Student: The target is a PNPLA domain-containing protein from Mesomycoplasma, possibly just one domain of it, and the binder is a 72-residue minibinder.

Target sequence: MDGGIFESSHLNLQAGEQINIALSWMFNSGLLKENENKPELQHPNWWEWLFPTWALAKQTAQGIDYELKLSDWKSKHINENRLKLEETKKRQNQALFTDYDLVLEKLDSRGYWQSVSSSLSINSNVELIKFKVQDSGIYRYIVKKYKSSLFENSVDDSIAVTHTVFKEN

Starting binder: DIIERLARAIRRLARIAEGLDPEGRRRALERMAYYHNLISYYSAREEGLEPPPPPIINIYIDGDNIYIRIRR

Here is the predicted structure of the unmutated complex.
């Protein structure tokens, strides 16, 4: 059954072909969120410019408010980001980040998916399958999430998965 | 080992890009997928295969089963 966060399209592979599948993912420490609560500059609505003196005063006030909020946000986020970077470096040596697994499956005659290869981890965030097709058929690959970051404040998965099919020479 | 060096480059890129907005994260994932292409190229050379065709790229963001298929 489908148990992954990503499922490839079905691939019609022939005996003698080779498929290479690579998976990598963003470093999800759960510690960094860029632009969280970052202030946005506000502008008067278009209809407010029917009253130009008032719209200009409002625009000036909105600009000052933005600068003050942005300054406060930057001060808070500079310190928080530094601390998060230090903690992230510590956690990287402990391999405590979310991990994914890559599995190649073949459709059997009964309509069930059977695992025919699983990935070899190259490092903490890269998985690779190199598989020589022995039996022609319909294949797929799936990405499973099997380990979560200790700091699971983020629910996002950001992965890149690619495949290349080589013909026999 | 060039494949391990490429994998370390992917790891470094993923760490640097972790805090970017969604557009920056997408572009970083595209760059990581380019490094997948290089890994496939050097793996193919080691095995005496023809230079690989451009890979089929799938990028999955935000856990909502949204992905972008990119051909190179």
């Amino acid at each position: 059954m489908d148990g992954g966060i990503f499922e490839s399209s079905h691939l019609n592979l022939q005996a003698g072909e080779q498929i290479n599948i690579a998976l990598s993912w963003m470093f999800n420490s759960g510690l960094l969120k860029e632009n969280e609560n970052k202030p946005e500059l506000q502008h008067p609505n278009w209809w407010e410019w029917l009253f130009p003196t008032w719209a200009l005063a409002k625009q000036t006030a909105q600009g000052i408010d933005y600068e003050l909020k942005l300054s406060d946000w930057k001060s808070k986020h500079i310190n928080e980001n530094r601390l998060k970077l230090e903690e992230t470096k510590k956690r990287q040596n402990q391999a405590l980040f979310t991990d994914y697994d890559l599995v190649l499956e073949k459709l059997d005659s009964r309509g069930y998916w059977q695992s025919v290869s699983s990935s070899l981890s190259i490092n903490s965030n890269v998985e690779l399958i190199k598989f020589k097709v022995q039996d022609s058929g319909i294949y797929r690959y799936i990405v499973k999430k099997y380990k979560s970051s200790l700091f699971e404040n983020s629910v996002d998965d950001s992965i890149a998965v690619t495949h290349t099919v080589f013909k026999e020479n | 080992d060039i494949i391990e060096r490429l994998a370390r480059a992917i790891r470094r890129l993923a760490r640097i890009a972790e805090g970017l907005d969604p557009e920056g994260r997408r572009r970083a994932l595209e760059r990581m997928a380019y490094y997948h292409n290089l890994i496939s190229y050097y793996s193919a050379r080691e095995e005496g295969l023809e230079p690989p065709p451009p890979p089929i790229i799938n990028i999955y963001i935000d856990g909502d089963n949204i992905y972008i298929r990119i051909r190179r």

Where do they meet?

Tutor: Mainly on the target's strands and neighboring loops. The binder lays two helices across this surface and pairs its first strand with the target's Asp157 to His163. All structures and outcomes here are computed, so every effect on binding is a prediction. Each trial edits the template, meaning the best binder so far.

Student: What happens with L49V+E50Q+N58D?

Tutor: The combination is expected to reduce affinity, so the template stays. Originally, loop residue Leu49 rests on target Phe166, Glu50 only grazes the target, and strand residue Asn58 pairs with target Val161. Afterward there is no reliable pose, and no single edit can be blamed.

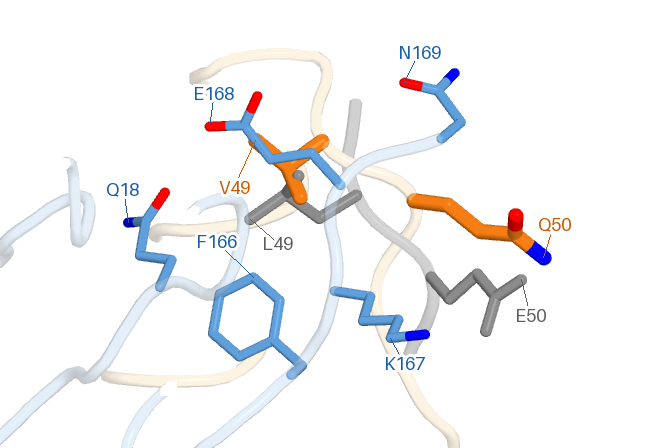
L49V+E50Q near target Phe166 to Asn169, with old side chains gray, new ones orange and target residues blue. The close-ups each come from a single predicted structure, whose polar contacts are dashed; the text counts only contacts that most of the models share.

Student: And I56V, in the binder's first strand?

Tutor: It is computed to be favorable and enters the template. Like isoleucine, valine packs against target His163 and hydrogen-bonds to its backbone. Elsewhere, binder Ser40 reaches target Asn20 and binder Pro53 meets target Val165, so the smaller side chain may let its neighbors settle.

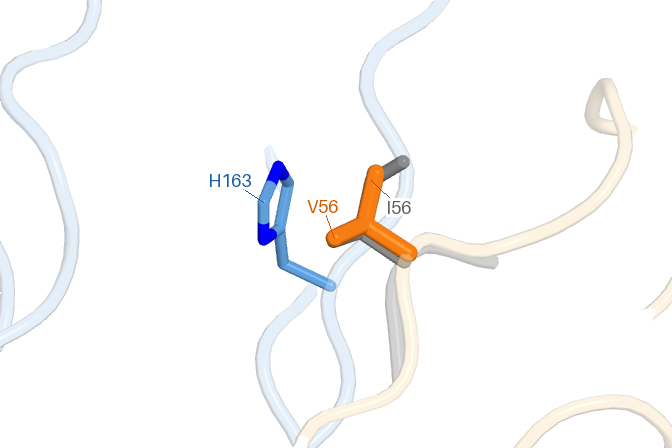
I56V beside target His163, with the old binder overlaid on the new pose.

Student: What about Y60R, farther along that strand?

Tutor: This edit is expected to enhance affinity and is kept. Tyrosine packs against target Ile5, Asp157 and Ile159. Arginine gives up that packing but preserves the Ile159 backbone pairing and hydrogen-bonds to Ile5's backbone, plausibly helped by its long reach. The pose also shifts, so the benefit may not be local.

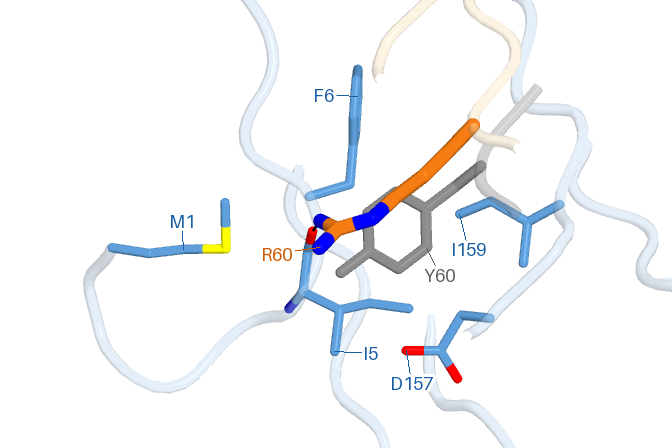
Y60R with target Ile5, Phe6, Asp157 and Ile159.

Student: How does V56I fare on this template?

Tutor: It is computed to be unfavorable, so valine stays. The pose moves, position 56 loses its hold on target His163, and binder Pro53 loses contact with target Thr164 to Phe166. Isoleucine does pair with His163 in the starting design, so its extra bulk seems awkward in this setting rather than forbidden.

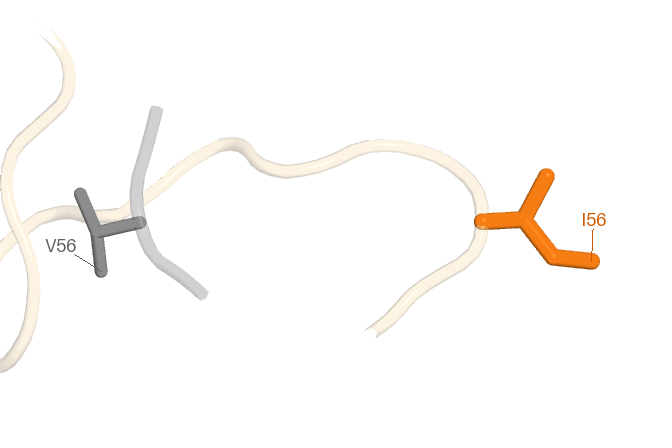
V56I, with the old binder overlaid on the new pose.

Student: What does E18K do in the first helix?

Tutor: Predicted affinity is essentially unchanged, and the template keeps glutamate. Lysine loses the hydrogen bonds to target Ser29 but still lies against target Phe27 and Asn28. Neither those bonds nor the negative charge appears essential.

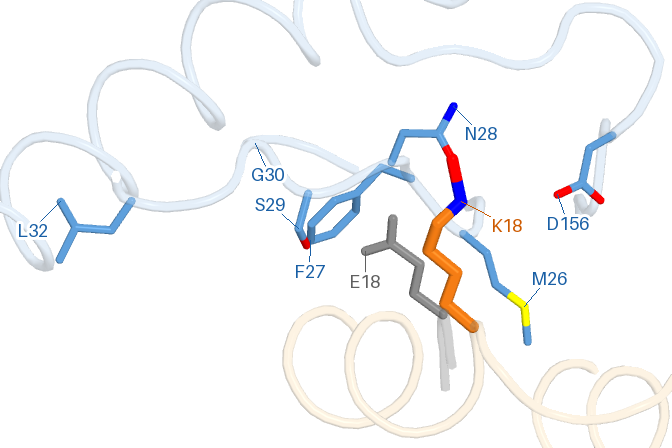
E18K near target Phe27, Asn28 and Ser29.

Student: And P53I, in the loop before the strand?

Tutor: That is expected to reduce affinity sharply and is dropped. Proline packs against target Val165 and Phe166, with a backbone hydrogen bond to target Thr164. Isoleucine holds none of these. Perhaps its bulky, branched side chain is incompatible with this loop's path.

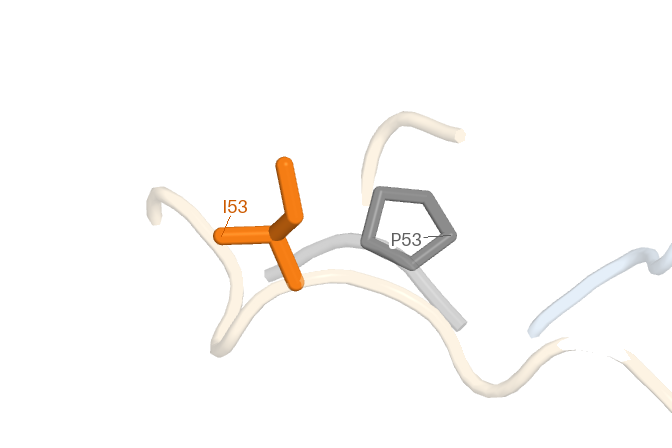
P53I, with the old binder overlaid on the new pose.

Student: What comes of N37Q, in the second helix?

Tutor: The computed effect is favorable, and Gln37 joins the template. Glutamine carries the same amide on a longer arm, but neither residue touches the target consistently here, so the contacts don't explain the gain.

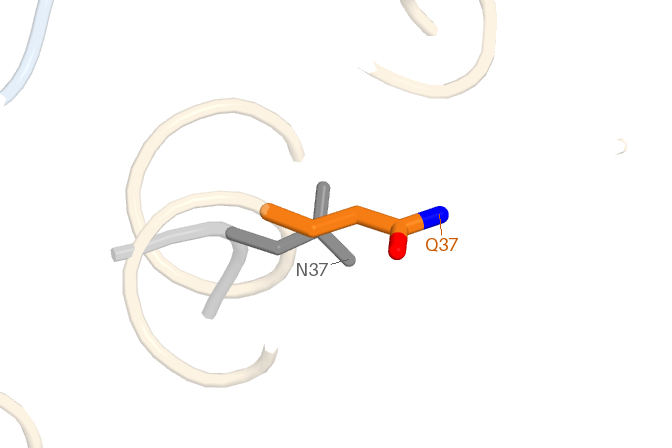
N37Q on the binder.

Student: How about H36N+P52I+P53S?

Tutor: Together they are expected to enhance affinity, and all are kept. In the second helix, Asn36 retains histidine's hydrogen bond to target Ser24, loses the one to Thr162, and adds bonds to the backbones of Ala22 and Ala160. In the loop, Pro52 packs on target Thr164 and Phe166, whereas Ile52 packs on Glu17 and Val165 and pairs with Val165's backbone. Ser53 makes only slight contact. Replacing proline frees a backbone NH, which may help, but the credit can't be divided.

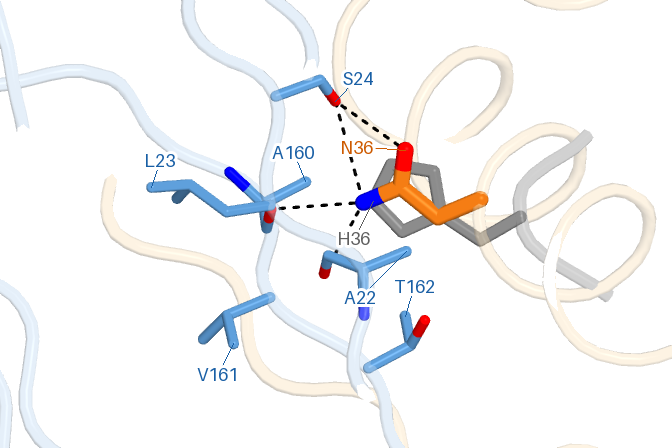
H36N among target Ala22, Ser24, Ala160 and Thr162.

Student: What follows from R8I+N36F+I61L?

Tutor: This set is computed to be strongly unfavorable and is discarded. Position 8, in the first helix, loses its faint contact with target Asn123, while strand position 61 remains peripheral. Phe36 packs against target Ala22, Ser24 and Val126, but its ring cannot replace asparagine's hydrogen bonds, and the pose shifts. That makes Phe36 a suspect, though it isn't tested alone.

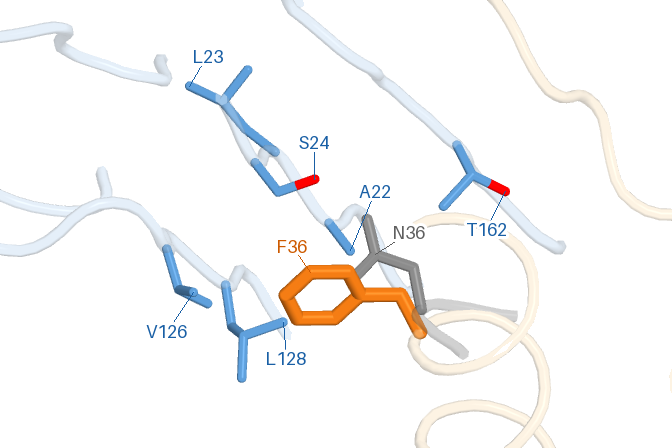
N36F near target Ala22, Ser24 and Val126, with the old binder overlaid on the new pose.

Student: What about I52S?

Tutor: The prediction is neutral, so Ile52 stays. Serine trades packing on target Glu17 and Val165 for contact with Lys167 and another hydrogen bond to Val165's backbone. The backbone pairing survives, suggesting it matters more than a hydrophobic side chain.

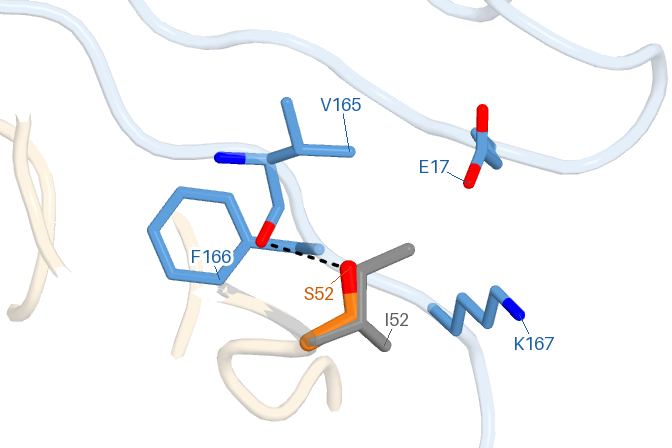
I52S near target Glu17, Val165 and Lys167, with the old binder overlaid on the new pose.

Student: And I61L by itself?

Tutor: Computed affinity hardly moves, and the edit isn't adopted. Both isomers merely brush target Asp157 and Ser158. The earlier combined loss therefore probably comes from R8I, N36F or both.

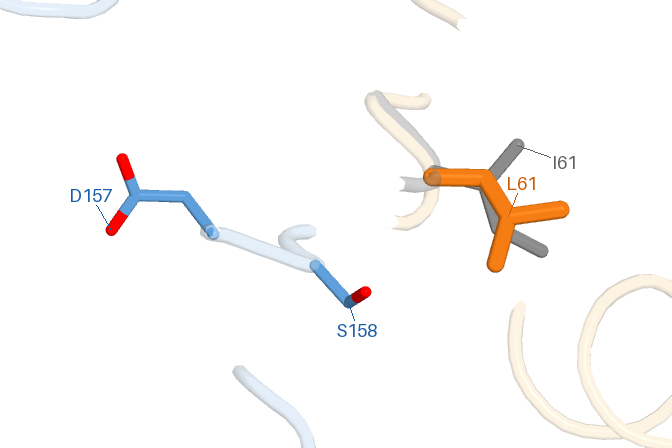
I61L beside target Asp157 and Ser158.

Student: What does E50Y do in the loop?

Tutor: No real change in affinity is expected, so Glu50 remains. Either residue pairs with target Lys167 through the backbone and rests against target Asn169. An acid and an aromatic ring seem to serve equally well.

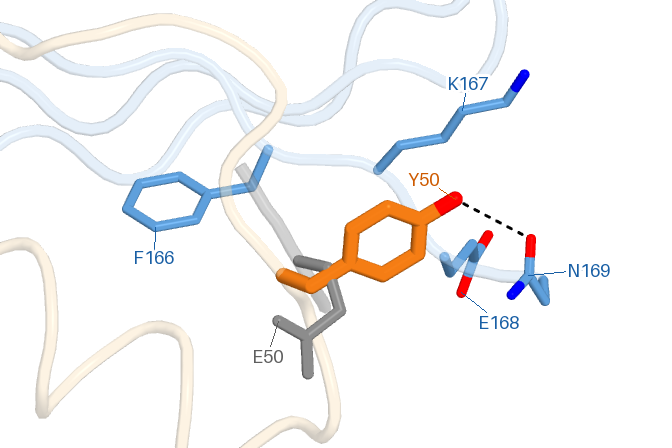
E50Y near target Lys167 and Asn169.

Student: How does S40V fare, in the second helix?

Tutor: It is expected to enhance affinity and becomes part of the template. Serine's only contact is a backbone hydrogen bond to target Asn20. Valine nestles among target Asn20, Ile21, Ala22, His163, Thr164 and Phe166, apparently filling a hollow with its compact nonpolar side chain. Nearby, binder Asn36 and Gln37 gain hydrogen bonds to target Thr162, and Gln37 also reaches target His163's backbone.

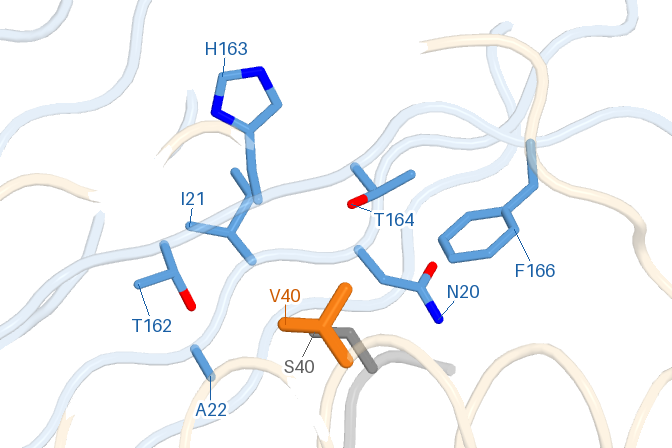
S40V among target Asn20 to Ala22, His163, Thr164 and Phe166.

Student: And V56S?

Tutor: It is computed to make little difference, so Val56 is retained. Serine preserves both the packing and the backbone pairing with target His163. With isoleucine faring worse, small size seems more useful here than hydrophobicity.

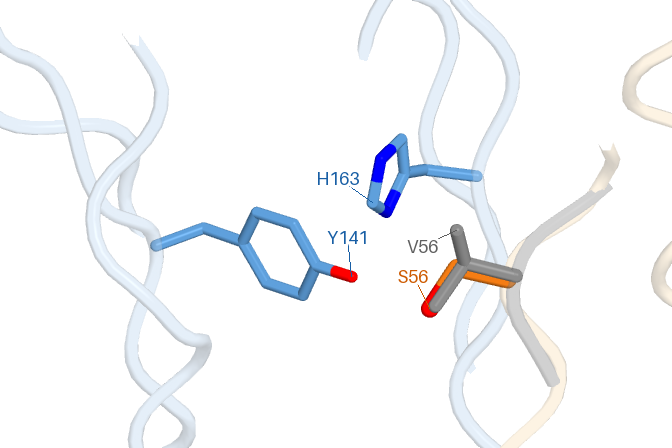
V56S with target Tyr141 and His163.

Student: What about A44M, a helical turn beyond Val40?

Tutor: A large reduction in affinity is expected, and alanine stays. Methionine keeps alanine's contact with target Phe166 and adds target Gln18, but binder Asn36 and Gln37 lose their hydrogen bonds to target Thr162, and Gln37 its bond to His163. The longer side chain may wedge the helix out of its close fit.

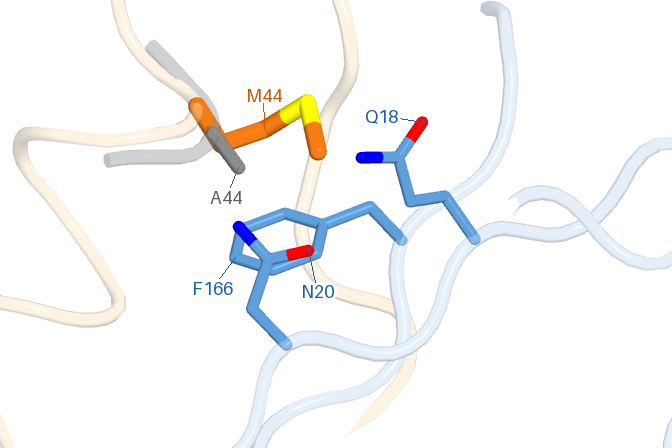
A44M near target Gln18, Asn20 and Phe166.

Student: What happens with N58V?

Tutor: Predicted affinity holds about level, and Asn58 remains. Valine, which suits strands, loses asparagine's extra hydrogen bond to target Val161 but keeps the backbone pairing and the packing on target Phe6. The amide looks dispensable.

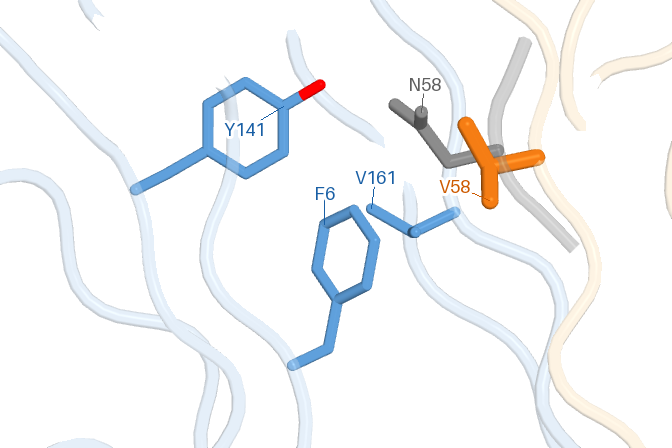
N58V with target Phe6, Tyr141 and Val161.

Student: And N36T?

Tutor: It is computed to be roughly neutral and isn't carried forward. Threonine still hydrogen-bonds to target Ser24. It loses the bonds to target Thr162 and Ala22's backbone, but packs against both residues and Leu23. Another small polar side chain can apparently do the job.

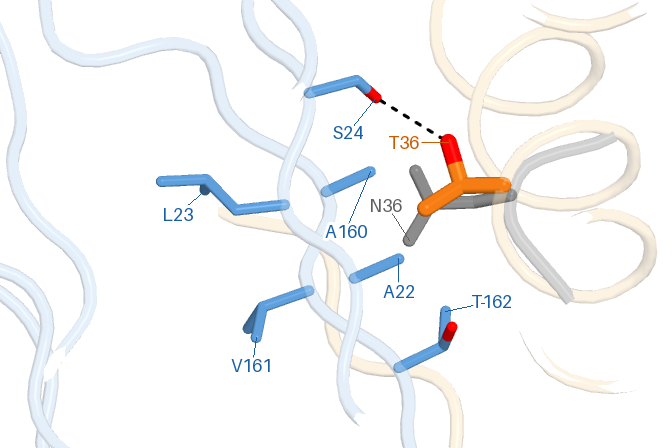
N36T among target Ala22, Leu23, Ser24 and Thr162.

Student: Which design comes out best overall?

Tutor: The template carrying H36N+N37Q+S40V+P52I+P53S+I56V+Y60R. Its expected affinity is far above the starting binder's, and its interface is confidently modeled.

Final binder: DIIERLARAIRRLARIAEGLDPEGRRRALERMAYYNQLIVYYSAREEGLEPISPPVINIRIDGDNIYIRIRR

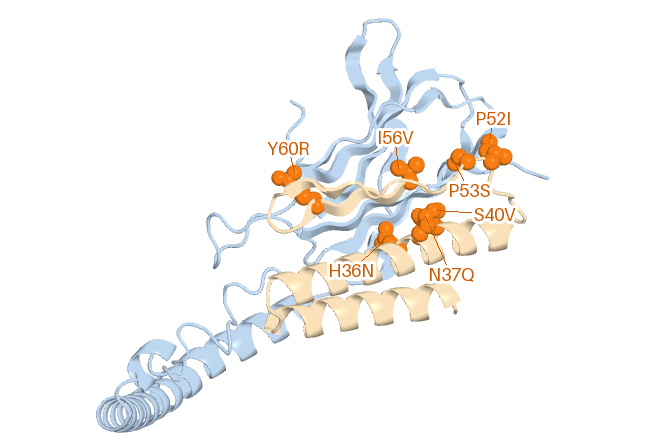
The final complex, with the target pale blue, the binder pale orange and side chains differing from the start as orange spheres.

Student: So what does this target want from a binder?

Tutor: The predictions favor extended backbone pairing. Binder positions 50, 52, 56, 58, 60, 62 and 63 follow the target's edge from Lys167 back to Asp157. Several tolerate different side chains, though arginine is preferred to tyrosine at 60, and a small residue to isoleucine at 56.

On the binder's second helix, they favor a small hydrogen-bonding residue at 36 facing target Ser24, glutamine at 37 near target Thr162, valine filling the hollow at 40, and alanine at 44 against target Phe166. Binder Leu29, Met32 and the first helix also pack around target Trp25 to Phe27, while binder Glu47 forms a salt bridge with target Lys130, although the importance of these contacts is largely untested.

The predictions argue against methionine at 44, isoleucine at 53 in the proline-rich loop, and the combinations L49V+E50Q+N58D and R8I+N36F+I61L. Added bulk appears useful where it fills space without disturbing the neighboring hydrogen bonds.